# Design review of a minibinder against a gammaproteobacterial PAS domain

The target was a PAS domain-containing protein from Gammaproteobacteria.

Target sequence: MNALDRSMAIVELGLDGKVIRANDNFLRIMGYRAEQILGVAHSDLCPTALVRSSAYNEFWGRLRAGEFVSGTFQRIGADGRKVWLEASYSPVMDEQGKVCKVVKFALDVTQKVLQDAEANSKLNALD

Starting binder sequence: MDLEEIEAIAKNLIRNFKNYRDNQFNLFIMRKIVKLLLRSVREIRERDGDDERAKKVEKALKELLKRVERRLRDGNFSFAKENQ

Computed backbone of the complex, before any changes:
């Protein structure tokens, strides 16, 4: 990895949903050490309710079909902390044109999401 | 990230641009990704010297960046329902 990707989290995922490789920014954001991350399932990084949902299966179906997917996603760090990622998933083709892995680019937007939730919580507490 | 990975990502982004160009948020993320990939390719070229593959990848990324920035500047996005 080069110095230009230090501000963005980058992780490579196999089609089985397991982490192949991750940069230091991803490790720091998610709270993993480098030796812990290999083979971690993407589902282990996601809220349980999401993993059990049909939306999660559809998400991976889109990726395996080669579809670029992006959005703002809640994820679960190694210590159980909630992390919000603004992320883009880019499927990668092998020499035969078949999807062989997915590269994820992510920015940590947890602080923004928490600030927005705090404002909403104050309003909702009156109800 | 090596040149082969950058090229694969660039090809995938180019192939899918027409499917996502009507979502302003996705274009903002794509612009960030393309700028990161461009810096990475330029760093590879500086380190390893000129190489036709690296030149081709950089040219493709520059063209993609122009397309993304032009689309963002046009500002005429449909208000399709967000997929939540």
């Amino acid at each position: 990895m080069n110095a230009l990707d230090r501000s963005m989290a980058i992780v490579e995922l196999g089609l089985d949903g397991k982490v192949i490789r991750a940069n230091d920014n991803f490790l720091r954001i998610m709270g993993y050490r480098a030796e812990q991350i290999l083979g971690v399932a993407h589902s282990d990084l996601c809220p349980t309710a999401l993993v059990r949902s049909s939306a999660y299966n559809e998400f991976w179906g889109r990726l395996r079909a080669g579809e670029f997917v992006s959005g703002t996603f809640q994820r679960i760090g190694a210590d159980g902390r909630k992390v919000w990622l603004e992320a883009s998933y880019s499927p990668v083709m092998d020499e035969q044109g078949k999807v062989c892995k997915v590269v994820k680019f992510a920015l940590d937007v947890t602080q923004k999401v928490l600030q927005d939730a705090e404002a909403n919580s104050k309003l909702n507490a009156l109800d | 990230m090596d040149l082969e990975e950058i090229e694969a990502i660039a090809k995938n982004l180019i192939r899918n641009f027409k499917n996502y160009r009507d979502n302003q948020f996705n274009l903002f993320i794509m612009r960030k990704i393309v700028k990161l990939l461009l810096r990475s390719v330029r760093e590879i070229r500086e380190r390893d010297g000129d190489d036709e593959r690296a030149k081709k990848v950089e040219k493709a990324l520059k063209e993609l960046l122009k397309r993304v920035e032009r689309r963002l500047r046009d500002g005429n996005f449909s208000f399709a329902k967000e997929n939540q």

All structures and binding outcomes described here were predicted computationally, and none was measured in an assay.

## Trial 1: p.Glu43Arg

Glu43, on binder helix 2, had no lasting contact with the target. Reversing its charge left predicted affinity essentially unchanged. Arginine found no partner either, and the starting design remained the running best.

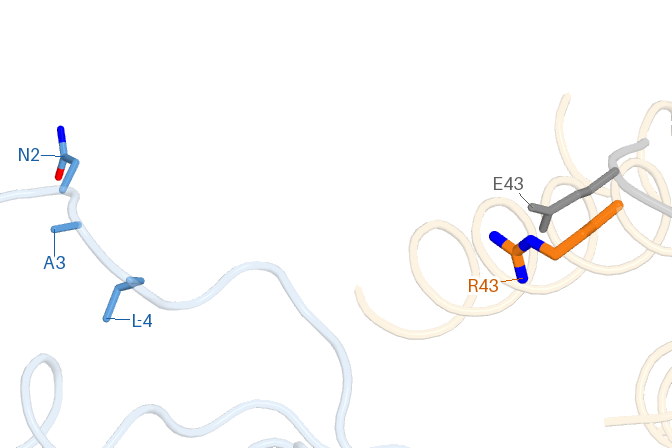
The p.Glu43Arg edit, with the old side chain in gray, the new one in orange and target Asn2, Ala3 and Leu4 in blue. Each close-up shows one of several predicted models, with close polar atoms joined by dashes; the discussion ignores those that don't recur across predictions.

## Trial 2: p.Ala8Gln/p.Phe28Ala/p.Leu36Tyr

On binder helix 1, Ala8 grazed target Val92. On helix 2, Phe28 had no regular partner, while Leu36 lay against target Met8 and Phe105. With all three replaced, predicted affinity rose sharply, and this became the running best.

Gln8 reached target Val92 and Met93 and hydrogen-bonded to the Met93 backbone. Tyr36 covered target Asp5, Ile10 and Phe105, while Ala28 stayed unengaged. The binder also shifted: its Tyr20 bonded to target Ser88, its Phe25 met target Val109 and Lys112, and its Asn26 lost a hydrogen bond to target Ser70. The new amide and aromatic ring may have anchored both helices, but no edit could be credited alone.

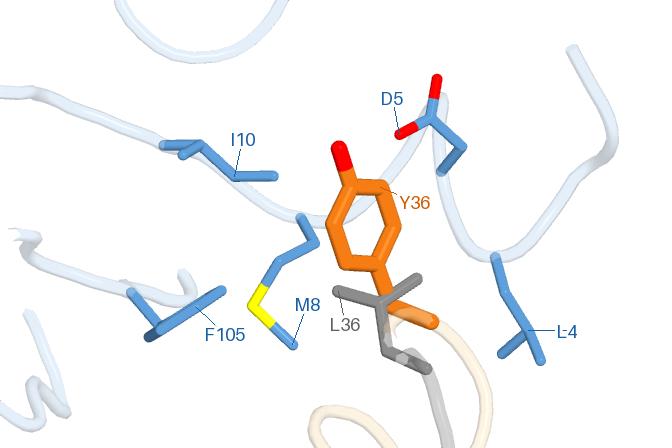
The p.Leu36Tyr edit with target Leu4, Asp5, Met8, Ile10 and Phe105.

## Trial 3: p.Arg39Gln

Binder Arg39, on helix 2, rested against target Met1 and Asn2. Substituting glutamine was computed to be neutral and was not kept. Only the Asn2 contact survived, suggesting that little depended on arginine's reach or charge.

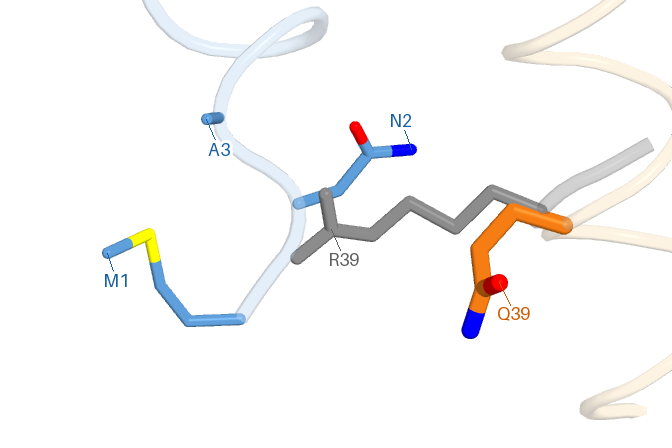
The p.Arg39Gln edit with target Met1, Asn2 and Ala3.

## Trial 4: p.Asn26Arg/p.Lys62Leu

Binder Asn26, on helix 2, only brushed target Glu86, and Lys62, on helix 3, lay outside the interface. The modelled interface improved, and both edits were carried forward.

Arg26 formed a salt bridge with target Glu86, whereas Leu62 gained no partner. Elsewhere, binder Lys32 gained a hydrogen bond to target Ser7, and binder Arg39 left target Asn2. Pairing a long cationic side chain with the carboxylate was the likeliest explanation, though it was not tested separately.

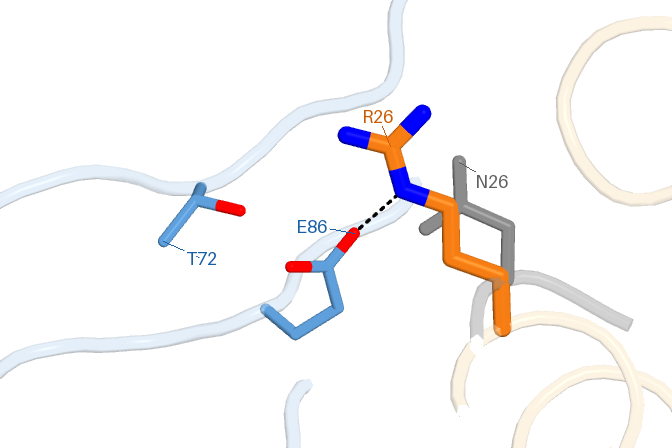
The p.Asn26Arg edit with target Thr72 and Glu86.

## Trial 5: p.Ile9Ser/p.Asn12Ile/p.Leu13Met

On binder helix 1, Ile9 sat against target Ser90, Val103 and Phe105. Binder Asn12 hydrogen-bonded to target Ser90 and, like binder Leu13, touched target Phe68. Predicted affinity fell steeply, and the edits were dropped.

Ser9 retained only target Phe105, Ile12 touched its old partners without the hydrogen bond, and Met13 stayed on target Phe68. Losing both nonpolar bulk and a polar anchor probably loosened the helix's hold on the sheet.

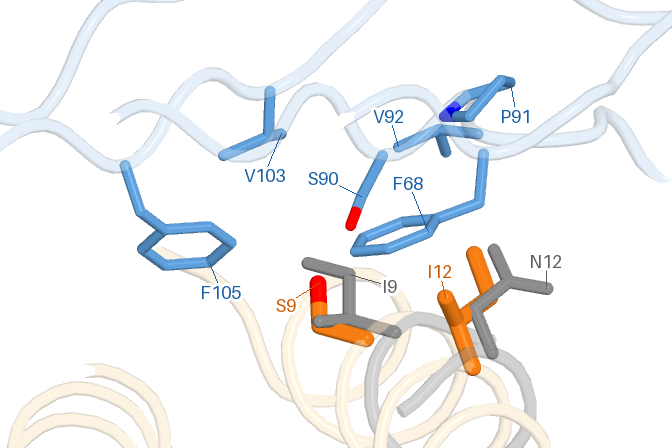
The p.Asn12Ile and p.Ile9Ser edits with target Phe68, Ser90, Val103 and Phe105.

## Trial 6: p.Ile9Val

This edit shortened binder Ile9 by one carbon where it met target Ser90, Val103 and Phe105. Predicted affinity held steady, and isoleucine stayed. Val9 lost target Val103, but binder Met1 picked up target Val103 and Phe105, perhaps compensating for the smaller side chain.

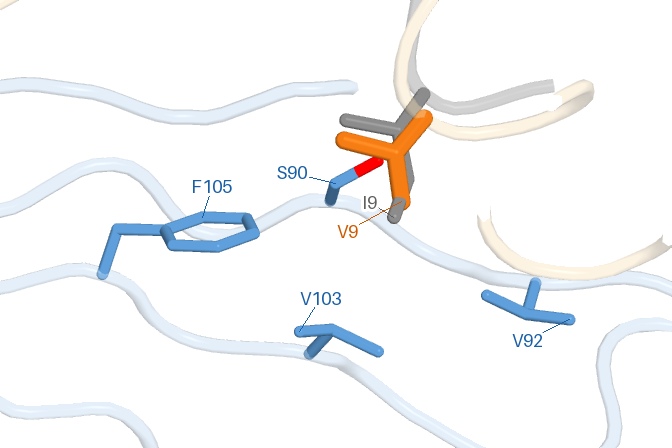
The p.Ile9Val edit with target Ser90, Val92, Val103 and Phe105.

## Trial 7: p.Leu13Tyr/p.Asn16Tyr/p.Ile33Leu

Leu13 and Asn16, on binder helix 1, both contacted target Phe68, while Ile33, on helix 2, met target Met8 and Phe105. The combination was computed to be unfavorable and was set aside.

All three replacements kept those partners, and Tyr13 added a hydrogen bond to target Ser88. However, binder Tyr20 gave up target Phe68 and Ser88 for Ser70, and binder Ile9 lost target Ser90. The added rings may have displaced an already well-seated tyrosine.

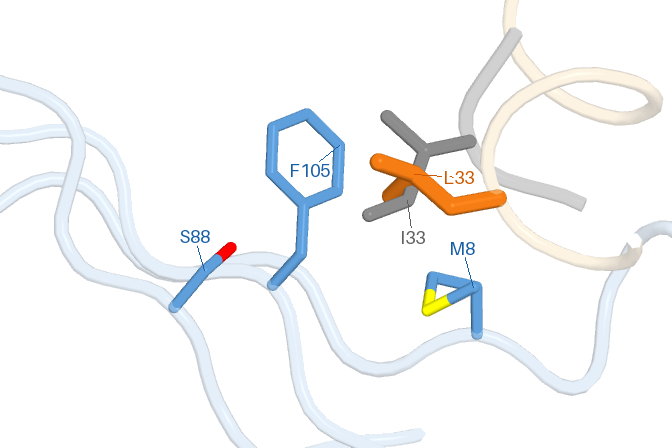
The p.Ile33Leu edit with target Met8, Ser88 and Phe105.

## Trial 8: p.Glu5Ile

Glu5, on binder helix 1, touched target Val92 and formed a salt bridge with target Lys101. Isoleucine made no appreciable difference to predicted affinity and was not adopted. It kept the Val92 contact, while the salt bridge and the bond from binder Lys32 to target Ser7 disappeared, so neither seemed essential.

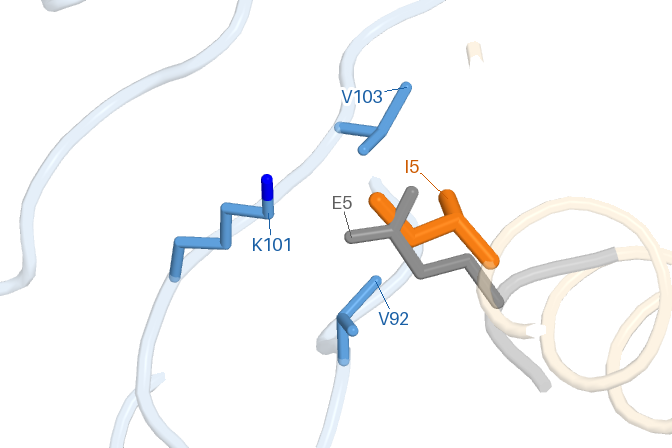
The p.Glu5Ile edit with target Val92, Lys101 and Val103.

## Trial 9: p.Gln8Met/p.Ile9Trp/p.Arg26Asn

In the running best, Gln8 held the target's Met93 backbone, Ile9 covered target Ser90, Val103 and Phe105, and Arg26 paired with target Glu86. The modelled interface deteriorated greatly, and the edits were discarded.

In a shifted pose, Met8 merely skimmed target Glu12, Arg21 and Lys101. Trp9 lay on target Ile10, Val103 and Phe105, and Asn26 turned to target Phe68 and Ser70. The bulky indole may have forced the move just as the backbone bond and salt bridge were removed.

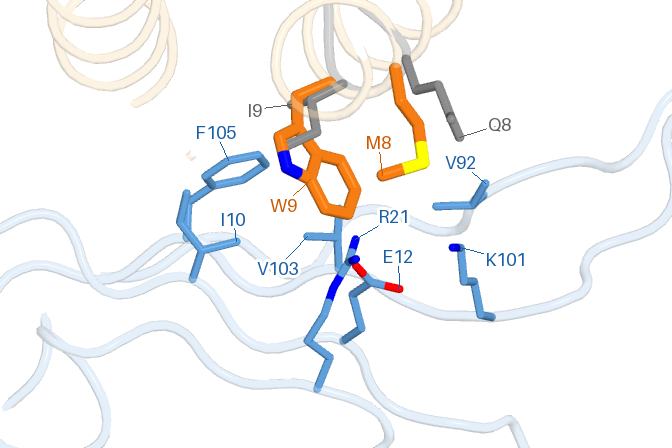
The p.Ile9Trp and p.Gln8Met edits, with the old binder overlaid on the new pose, near target Ile10, Glu12, Arg21, Lys101, Val103 and Phe105.

## Trial 10: p.Phe25Leu

Phe25, on binder helix 2, spanned target Glu86, Leu107, Val109 and Lys112. The change to leucine was computed to be neutral, so phenylalanine remained. Leu25 reached only target Lys112, and the contacts did not explain why that loss cost so little.

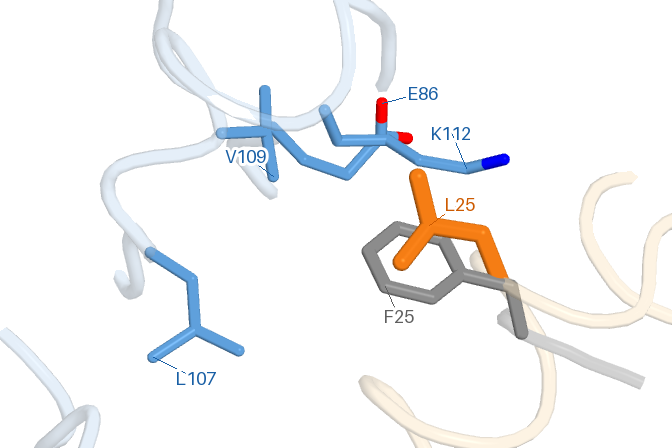
The p.Phe25Leu edit with target Glu86, Leu107, Val109 and Lys112.

## Trial 11: p.Gln8Tyr/p.Lys35Phe/p.Tyr36Phe

Binder Gln8 engaged target Val92 and Met93. On helix 2, Lys35 leaned on target Leu4, and Tyr36 on target Asp5, Ile10 and Phe105. Predicted affinity fell far below that of the running best, which stood.

Tyr8 touched target Met93 without bonding to its backbone, Phe35 had no persistent partner, and Phe36 lost target Asp5. The missing backbone bond was a plausible cause, although the helix 2 losses could also have contributed.

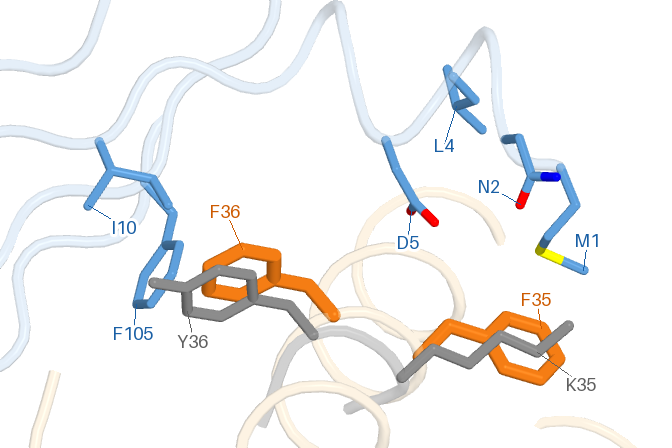
The p.Tyr36Phe and p.Lys35Phe edits with target Leu4, Asp5, Ile10 and Phe105.

## Trial 12: p.Arg39Lys

Binder Arg39 by now made only glancing contact with target Met1 and Asp5. With lysine, the modelled interface neither improved nor deteriorated, and arginine was retained. Lys39 was similarly loose beside target Met1 and Asn2, consistent with a peripheral position.

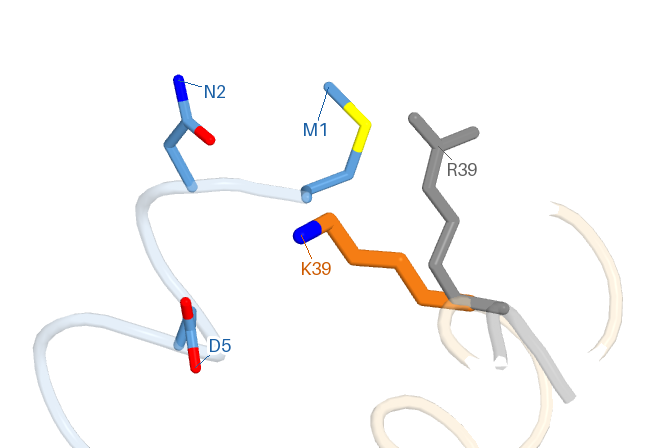
The p.Arg39Lys edit with target Met1, Asn2 and Asp5.

## Trial 13: p.Gln8Thr/p.Asn19Lys

On binder helix 1, Gln8 bonded to the target's Met93 backbone, while Asn19 lightly met target Phe68 and Ser70. This pair of edits was computed to be strongly unfavorable and was not kept.

Thr8 scarcely reached target Pro91 and Val92, Lys19 had no stable partner, and binder Asn12 lost its hydrogen bond to target Ser90. Threonine, though polar, was probably too short to stand in for glutamine, but an effect of Lys19 could not be excluded.

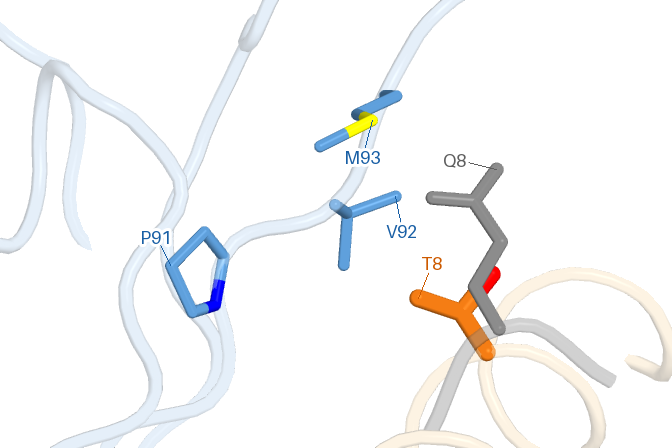
The p.Gln8Thr edit with target Pro91, Val92 and Met93.

## Trial 14: p.Gln8Glu/p.Leu37Asp/p.Asn83Leu

Binder Gln8 lay along target Val92 and Met93, Leu37 on helix 2 grazed target Phe105, and Asn83 on helix 4 was unengaged. Predicted affinity fell heavily, leaving the running best in place.

The binder could not be placed reliably, so no new contacts could explain the result. On chemical grounds, glutamate's lack of an amide donor may have mattered, as may aspartate's charge near a nonpolar patch and its poor fit in helices.

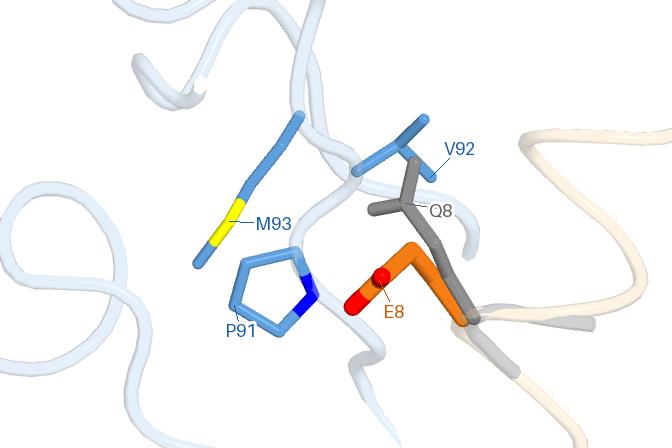
The p.Gln8Glu edit with target Pro91, Val92 and Met93.

## Trial 15: p.Ile9Asn/p.Asn16Tyr/p.Tyr36His

Binder Ile9 and Tyr36 converged on target Phe105 from different helices, and binder Asn16 touched target Phe68. The modelled interface deteriorated severely, and none of the edits was retained.

Asn9 kept target Phe105 and hydrogen-bonded to Ser90 but lost Val103. Tyr16 stayed on target Phe68, and His36 held only target Ile10. The new hydrogen bond apparently could not offset thinner coverage of the hydrophobic sheet.

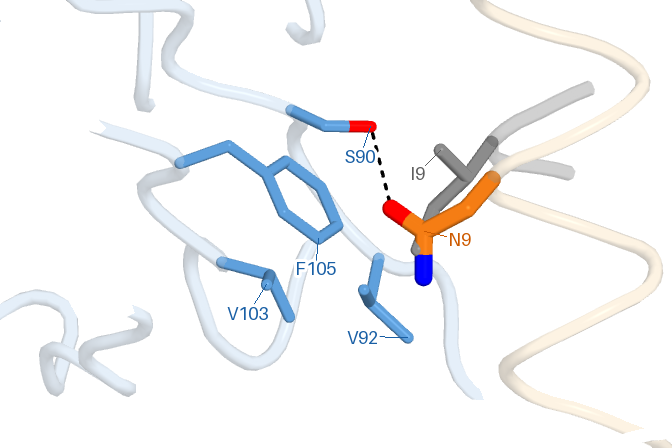
The p.Ile9Asn edit with target Ser90, Val92, Val103 and Phe105.

## Trial 16: p.Ile29Leu

Ile29, on binder helix 2, contacted target Glu86 and Leu107. Predicted affinity rose with leucine, and the edit was kept. Leu29 preserved both contacts and added target Met8, Ala87, Phe105 and Ala106. Moving the branch point farther from the backbone probably let the same volume fit the sheet more closely.

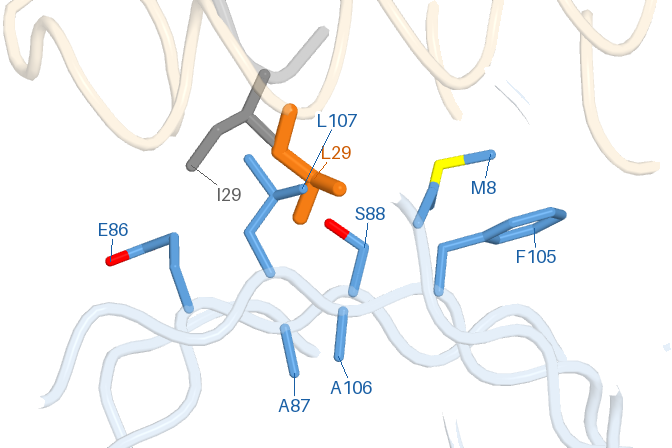
The p.Ile29Leu edit with target Met8, Glu86, Ala87, Phe105, Ala106 and Leu107.

## The design with p.Ala8Gln/p.Asn26Arg/p.Phe28Ala/p.Ile29Leu/p.Leu36Tyr/p.Lys62Leu

The overall best design combined the edits of trials 2, 4 and 16. Its interface was modelled with confidence, and its predicted affinity was far above that of the start.

Final binder sequence: MDLEEIEQIAKNLIRNFKNYRDNQFRLALMRKIVKYLLRSVREIRERDGDDERAKKVEKALLELLKRVERRLRDGNFSFAKENQ

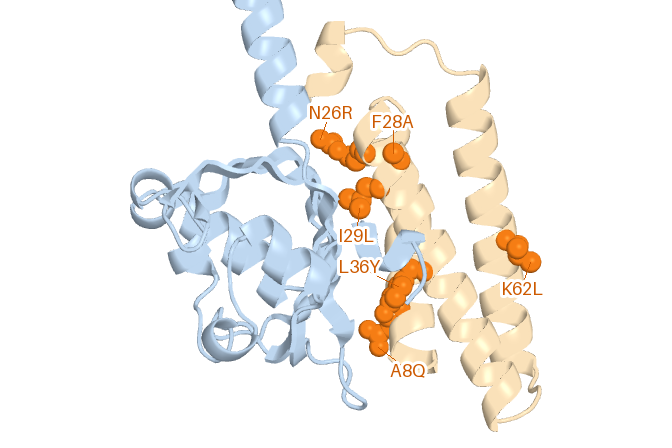
The final complex, with the target in pale blue, the binder in pale orange and side chains that differ from the start as orange spheres.

## What the predictions favored

The predictions favored close nonpolar coverage of the target around Met8, Ile10, Val103, Phe105 and Leu107. The binder supplied it with isoleucine or valine at position 9, leucine at 29, isoleucine at 33 and tyrosine at 36. Of these, only Leu29 had its benefit isolated.

Around that patch, the favored binder placed Gln8 at the target's Met93 backbone, Asn12 at target Ser90, Tyr20 at target Ser88 and Arg26 at target Glu86, with its Leu13 and Asn16 against target Phe68. Binder positions 5, 25, 39 and 43 tolerated the substitutions tried, without gain.

The predictions argued against replacing binder Gln8, putting a polar or very bulky residue at 9, crowding Tyr20 with more aromatic rings, or exchanging Tyr36 for phenylalanine or histidine. Each caution came from combined edits, and the most consistent concerned Gln8: every trial that replaced it showed a large fall in predicted affinity.